Researcher: The target is a DNA primase/polymerase bifunctional N-terminal domain-containing protein from unclassified Streptomyces.

Target sequence: MIESTAETAMQWLASAAPDPRACRQQWEDNPFTTVLLPAGLRWDVLLVPGRLGYAVFDLLERRSGAPGPVLADIAGARIGVFVPPGSTEHWPRDVSWTAGLDTWIWVPCPGRAAREAHWLVPPDGNGTLNDPDVVEEVLLEATTPTASPCA

Starting minibinder sequence: SLTEEEIEALLKRTDPSMSKKEIKSVVAQVLAKLGDKGPMTIKDEELNEMVDEFEKLLEERNQ

Structure prediction before any mutation:
């Protein structure tokens, strides 16, 4: 195989775009920019605000030895957890944090950082996503009041 | 709403034969290049409003 992991991840992300070639071209023209991609086709994105988002990420790493893609939205102070499309629809609450078919997301090039966003866990190019059961468990744990402070 | 720079870029990248869907794809590309990337997301409805804004401008140019 002659393609890098970053190149295959870029191709996989671009496959969600209406014009995948144009998407790849935008990153080739400026690797430090984000590209606007529709959620709901290849992935949904659970957008977890503030410190809760980083707590979720910490738990996700501990529970999953190889988590799926996780995005830091610097401009919006949120953590984006990539999950299978529609996989959060049965959750009892907080589905409003899931970006699906009604939402487009600014997505940085794998292996690069943009000013407004960067990958905490980049896509692997094979279509691996976060396990929605693990994400649900982690989110519930992070949002459940306990004696341990979350702040 | 679209900036003058965004409108100019859209004019360069579109033609009268394009469908609404094709124009929407071009708007997404232009926003990725030139847009204000504050929040990580934009709603599909907001993107559609930008497409409608641009289409209205094209109609006005043809008058």
């Amino acid at each position: 195989m002659i393609e890098s992991t970053a190149e295959t991840a870029m191709q996989w992300l671009a496959s969600a775009a209406p014009d995948p070639r144009a998407c790849r071209q935008q990153w080739e023209d400026n690797p430090f920019t984000t590209v606007l991609l529709p959620a709901g086709l290849r992935w949904d994105v659970l957008l977890v605000p503030g410190r809760l988002g980083y707590a979720v990420f910490d738990l996700l790493e501990r529970r999953s030895g190889a988590p799926g893609p996780v995005l830091a939205d610097i401009a919006g102070a949120r953590i984006g957890v990539f999950v299978p499309p529609g996989s959060t629809e049965h959750w009892p609450r907080d589905v409003s944090w899931t970006a699906g078919l009604d939402t487009w997301i600014w997505v940085p090039c794998p292996g690069r950082a943009a000013r407004e966003a960067h990958w905490l866990v980049p896509p692997d190019g094979n279509g691996t996503l976060n396990d929605p059961d693990v994400v649900e468990e982690v989110l519930l744990e992070a949002t459940t009041p306990t004696a341990s402070p979350c702040a | 709403s679209l900036t003058e720079e965004e409108i100019e870029a859209l004019l360069k990248r579109t033609d009268p034969s394009m469908s609404k869907k094709e124009i929407k794809s071009v708007v997404a590309q232009v926003l990725a290049k030139l847009g204000d990337k504050g929040p990580m997301t934009i709603k599909d409805e907001e993107l559609n409003e930008m497409v409608d804004e641009f289409e209205k401008l094209l109609e006005e140019r043809n008058q």

Modeller: All the structures and binding effects here come from computation rather than measurement.

Researcher: What does D44->E do, in the binder's third helix?

Modeller: It is predicted to weaken binding. Glutamate keeps aspartate's hydrogen bonds to target D102 and W104, but no longer rests against the W104 side chain. Binder P39 also loses a backbone hydrogen bond to target W106, although binder I42 gains contact there. The charge is unchanged, so the extra length probably fits less well.

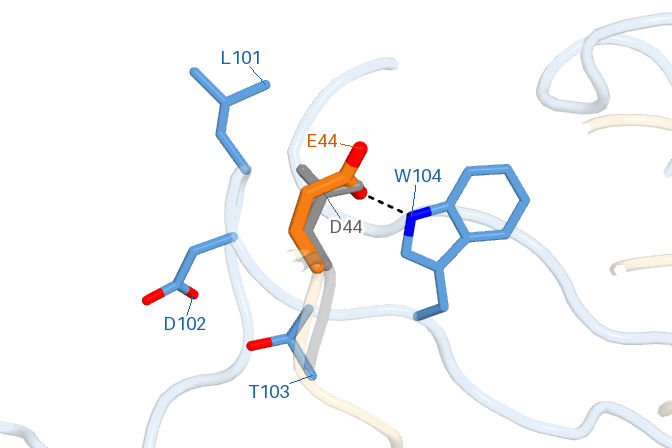
D44->E near target D102 and W104, with the old side chain gray, the new one orange and target residues blue. These views use one predicted model apiece and draw its polar contacts as dashes; the text follows the consensus of the predictions, so the two can differ.

Researcher: And A32->G, M40->G and L47->V together?

Modeller: This mutant is expected to be a much weaker binder, with no reliable placement on the target. In the baseline, still the starting design, A32 touches target V35, M40 lies against target L71, D73 and I105, and L47 meets target W104. All three substitutions remove nonpolar bulk, but their effects cannot be separated.

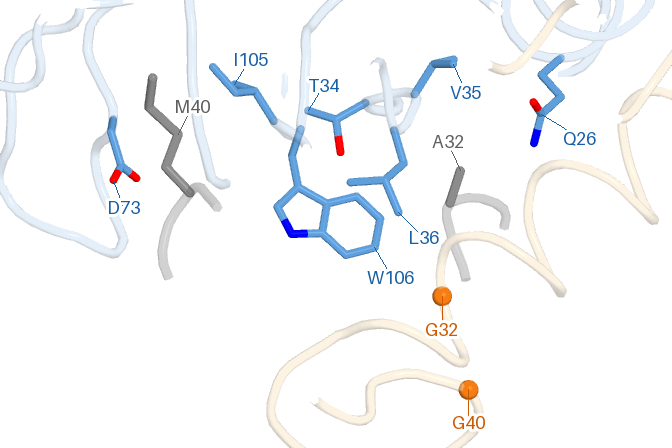
M40->G and A32->G laid onto the baseline pose, near target V35, D73, I105 and W106.

Researcher: What about L10->A in the first helix?

Modeller: It comes out far behind in the prediction, and its docking is uncertain. L10 has no steady contact with the target, so the interface offers no explanation. The leucine may help hold the binder's helices together.

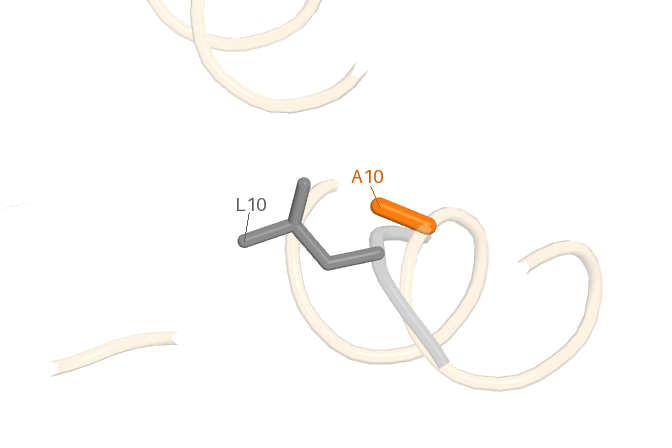
L10->A, with no target residue close enough to draw.

Researcher: How does D44->S compare?

Modeller: The modelled interaction gets much weaker, and no dependable complex emerges. Serine is shorter than aspartate and uncharged, so it may struggle to reach target W104. With the glutamate result, this suggests that the site is particular about side-chain geometry.

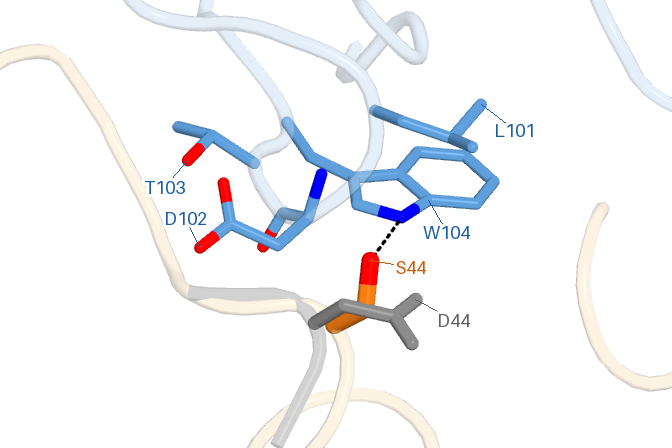
D44->S near target D102, T103 and W104.

Researcher: Suppose we combine L31->A, A32->F and I42->P.

Modeller: That is predicted to weaken binding greatly, leaving the arrangement unresolved. Baseline L31 and A32, in the second helix, cover target L36 and V35. I42, in the binder's strand, pairs its backbone with target W104. Proline lacks the amide hydrogen used in strand pairing and phenylalanine could crowd V35, though neither is tested alone.

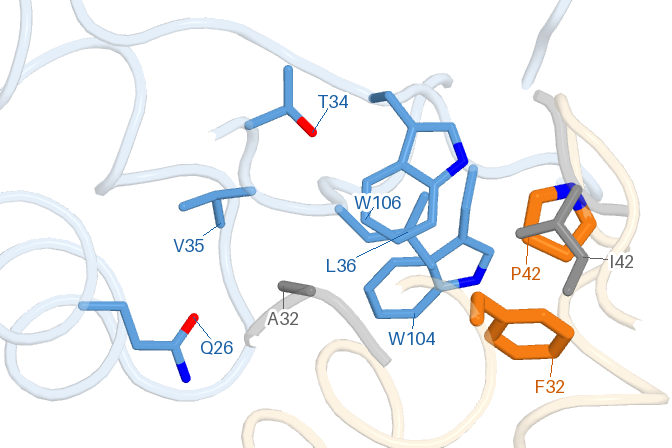
I42->P and A32->F near target V35, L36, W104 and W106.

Researcher: What happens with A32->Y, I42->L and K43->N?

Modeller: The mutant falls far behind in the prediction, without a trustworthy binding position. Tyrosine adds a ring beside target V35, and leucine changes the branching against target L36 and W104. Asparagine removes the charge behind K43's salt bridge to target D102. Any of these could contribute.

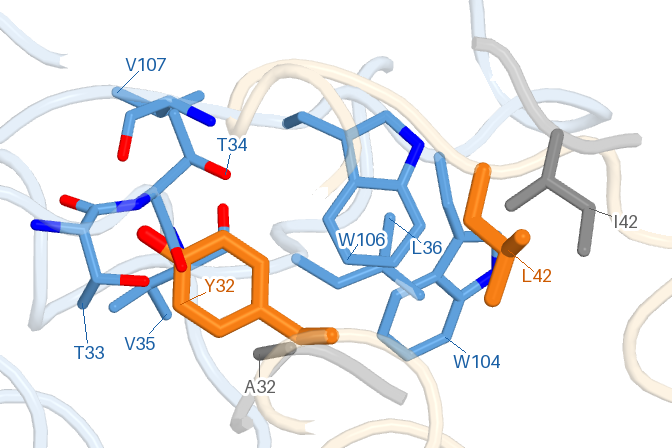
A32->Y and I42->L laid onto the baseline pose, near target V35, L36 and W104.

Researcher: And L31->I, G38->S and M40->G?

Modeller: This mutant is expected to be a stronger binder, and becomes the baseline. I31 keeps leucine's contact with target L36 and adds W106. In the loop, G38 only grazes target A75 and G76, and S38 has no steady partner. G40 gives up methionine's side-chain contacts but retains the backbone hydrogen bond with W106.

Elsewhere, binder A32 gains contact with L36 and a backbone hydrogen bond to W106, and I42 reaches W106 too. Binder K37 and P39 lose hydrogen bonds to target T33 and W106, respectively. The binder may be settling more snugly around L36 and W106, but no single substitution can take the credit.

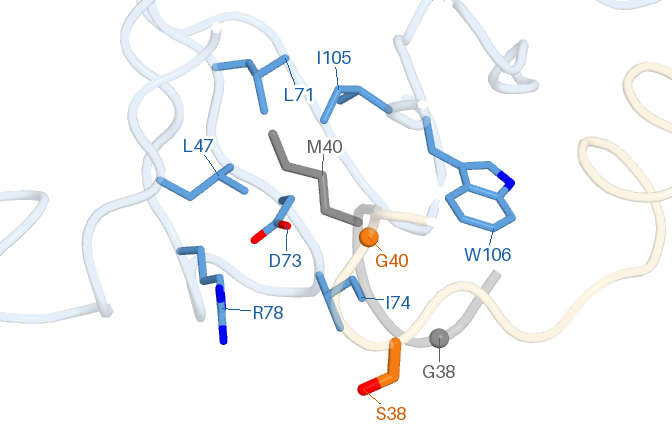
M40->G and G38->S near target L71, D73, I105 and W106.

Researcher: What does K20->R do on that background?

Modeller: It is predicted to strengthen binding, so it is carried forward into the baseline. Neither lysine nor arginine at this second-helix position steadily touches the target, and binder I31 actually loses its contact with target W106. The contacts do not explain the gain.

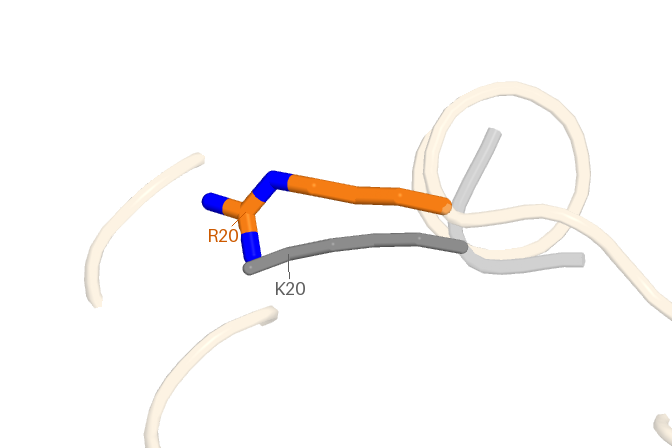
K20->R, with no target residue near enough to show.

Researcher: How about S38->N in the loop?

Modeller: The modelled interaction gets weaker. Where serine only brushes target A75 and G76, asparagine reaches W106 and E116, and binder P39 and G40 also engage W106. However, binder A32 loses its hydrogen bond to W106, K37 comes off that ring, and A28 replaces I31 against target L36. The new contacts seem to displace more useful ones.

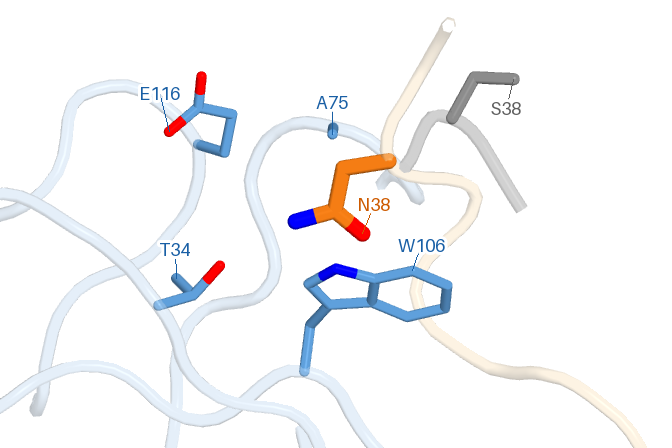
S38->N near target A75, W106 and E116.

Researcher: And K43->S in the strand?

Modeller: A much weaker binder is expected, with no convincing docked structure. Lysine forms a salt bridge with target D102 and a hydrogen bond to T103. Serine has neither its charge nor its reach. This substitution stands alone, so it supports a long, positive side chain here.

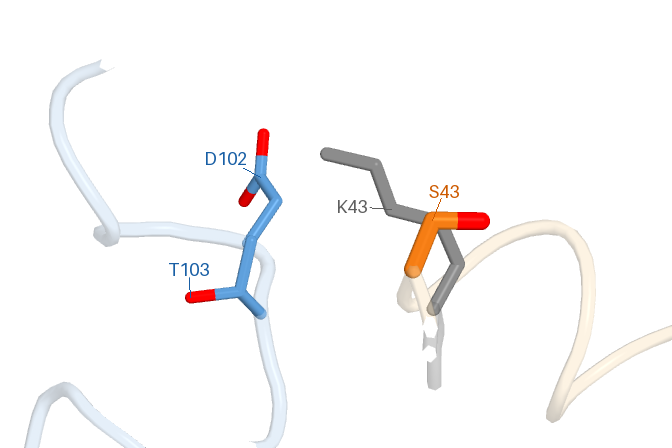
K43->S beside target D102 and T103.

Researcher: What does L47->V do by itself?

Modeller: It is predicted to weaken binding sharply. From the third helix, leucine spans target L36 and W104, whereas the shorter valine reaches only W104. Binder A32 also loses its L36 contact and its hydrogen bond to target W106, while binder K24 picks up W104. Leucine's length probably helps seat the binder on this hydrophobic patch.

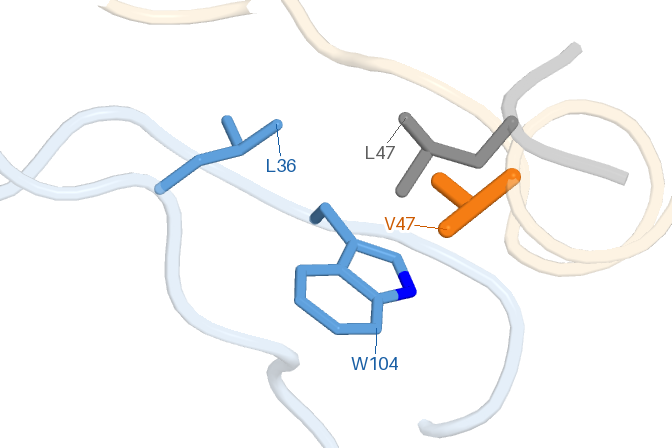
L47->V beside target L36 and W104.

Researcher: And if L47->V comes with D44->N and E59->K?

Modeller: The combination comes out well behind in the prediction. N44 keeps aspartate's hydrogen bonds and lies against target W104, while position 59 stays clear of the target. V47 and A32 again lose target L36, despite new contacts from binder K21, K24 and I31. Valine alone could account for the result, so asparagine's effect remains open.

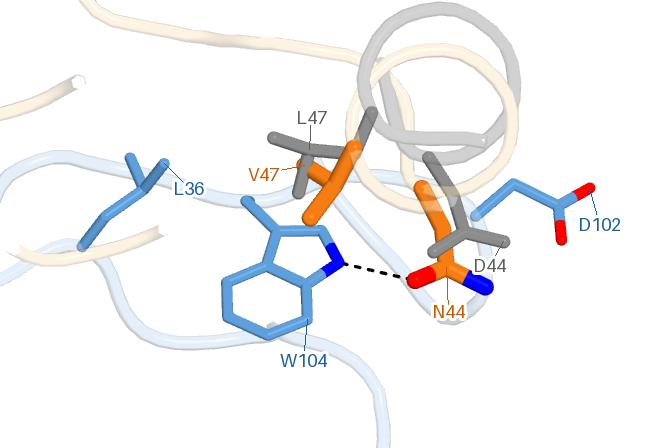
D44->N and L47->V near target L36, D102 and W104.

Researcher: What about E8->A in the first helix?

Modeller: The modelled interaction becomes much weaker. Neither residue has a steady target contact, and binder A28 and I31 even gain contacts with target L36 and W106, respectively. The interface does not account for this outcome.

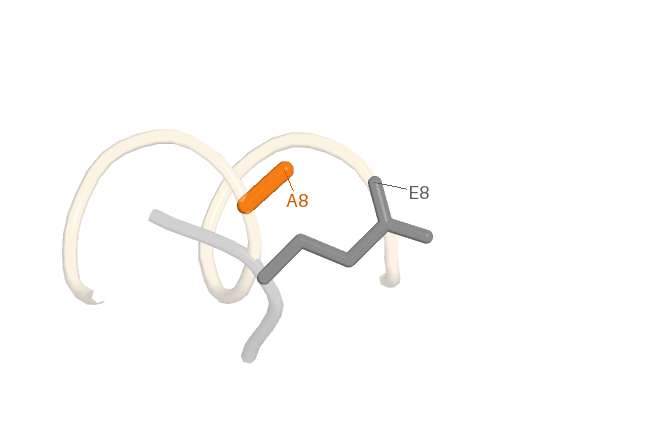
E8->A, with no target residue within drawing range.

Researcher: How do A32->L, D36->L and K37->L fare?

Modeller: They are predicted to weaken binding severely, and the placement becomes unreliable. Baseline A32 nestles against target V35 and L36, where leucine may be too large. Binder D36 only skims target W106, but K37 lies along that ring and forms a salt bridge with target E116. Leucine cannot supply that charge, though the blame may be shared.

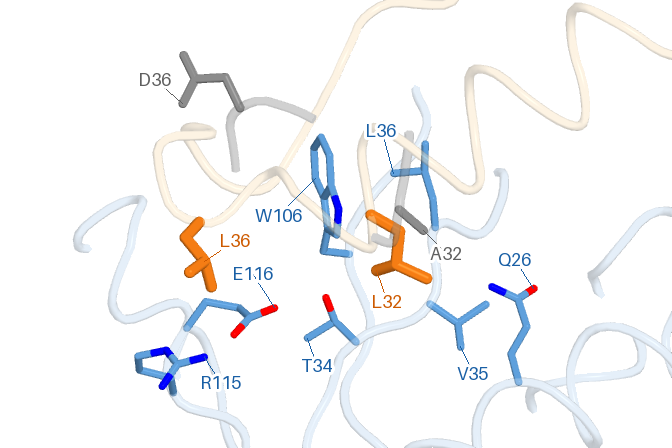
A32->L and D36->L near target V35, L36, W106 and E116.

Researcher: And E8->A together with D15->K and P39->R?

Modeller: Predicted binding is essentially unchanged, and the baseline stays. Positions 8 and 15 remain off the interface. In the loop, P39's backbone hydrogen bond to target R78 gives way to a glancing contact from arginine. Since E8->A alone is so costly in the prediction, its effect apparently depends on the accompanying substitutions.

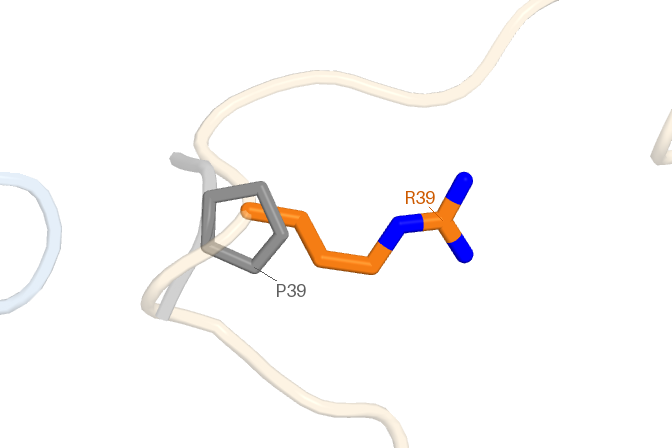
P39->R, with no target residue close enough to appear.

Researcher: Then what does D15->K do alone?

Modeller: It lands far behind in the prediction. This loop position has no steady target contact with either charge, and binder A28 gains contact with target L36, which explains little. P39->R might compensate in the triple mutant, but it is never isolated.

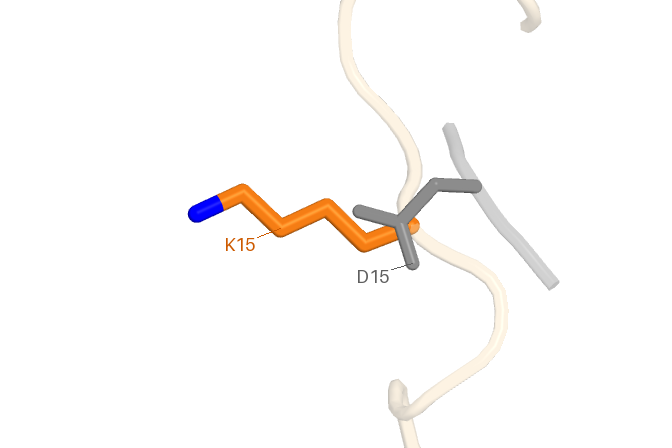
D15->K, with no target residue near enough to draw.

Researcher: What about Q29->N, A32->R and D44->G?

Modeller: This is expected to be a far weaker binder, with no clear bound arrangement. Asparagine shortens the side chain that meets target Q26. Arginine brings bulk and charge to the nonpolar V35 and L36, and glycine removes the side chain beside target D102 and W104. Each is a plausible cause.

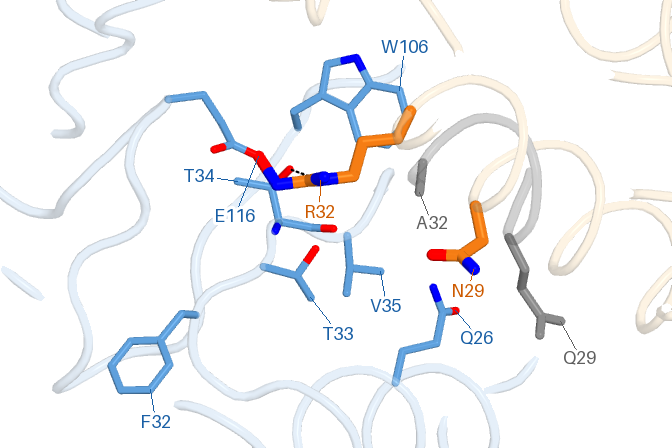
A32->R and Q29->N near target Q26, V35 and W106.

Researcher: And A28->P, K37->L and L47->F?

Modeller: The modelled interaction gets far weaker, and the binder's position is in doubt. A28 touches target W104 from within the second helix, which proline could kink. Leucine forfeits K37's salt bridge with target E116, and phenylalanine may overfill the space by L36 and W104. Their individual shares are unknown.

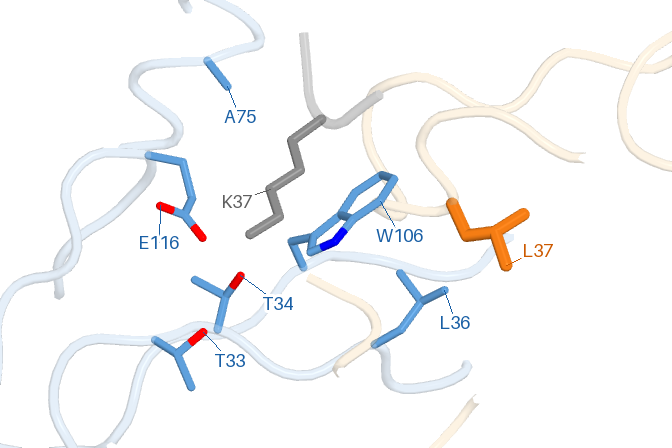
K37->L laid onto the baseline pose, near target T34, W106 and E116.

Researcher: What happens with Q29->L, T41->I and I42->F?

Modeller: Together they are predicted to weaken binding greatly, with no credible docking. Baseline Q29 meets target Q26, T41 rests on T103 and I105, and I42 fits against L36 and W106. Losing polar groups or crowding the strand could be responsible. Added hydrophobicity brings no predicted benefit in this combination.

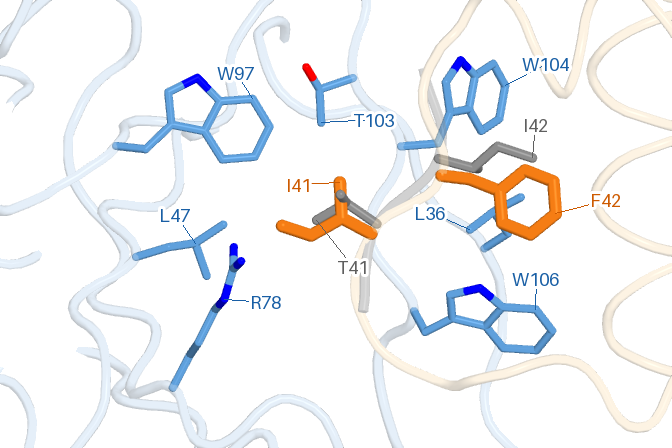
T41->I and I42->F near target L36, T103, W104 and W106.

Researcher: Which design comes out best overall, and what does this target want?

Modeller: The best carries K20->R, L31->I, G38->S and M40->G. It is expected to be a much stronger binder than the starting design, and its interface is predicted with confidence.

Final sequence: SLTEEEIEALLKRTDPSMSRKEIKSVVAQVIAKLGDKSPGTIKDEELNEMVDEFEKLLEERNQ

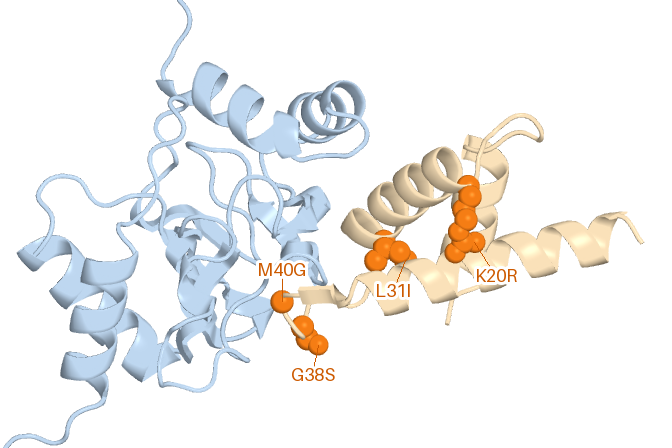
The final complex, with the target pale blue, the binder pale orange and side chains that differ from the start as orange spheres.

Modeller: The predictions favor closely fitted nonpolar side chains over target V35, L36, W104 and W106. The binder supplies small alanines at 28 and 32, isoleucines at 31 and 42, and a leucine at 47 long enough to span L36 and W104. Its strand pairs with W104 through the backbone of I42, with T41 against target T103 and I105.

Around that patch, they favor binder K43 opposite target D102, aspartate over glutamate or serine at 44, and K37 beside target W106 and E116. Binder S25 and Q29 add contacts with target P18 and Q26. The loop can accommodate glycine at 40, and serine is preferred to asparagine at 38.

The predictions argue most directly against shortening K43 or L47. Bulky residues at 32, prolines at 28 or 42 and loss of K37's charge also look unfavorable, though only in combinations. Away from the interface they favor R20 and retaining L10, and lone substitutions at E8 or D15 can be costly even without touching the target.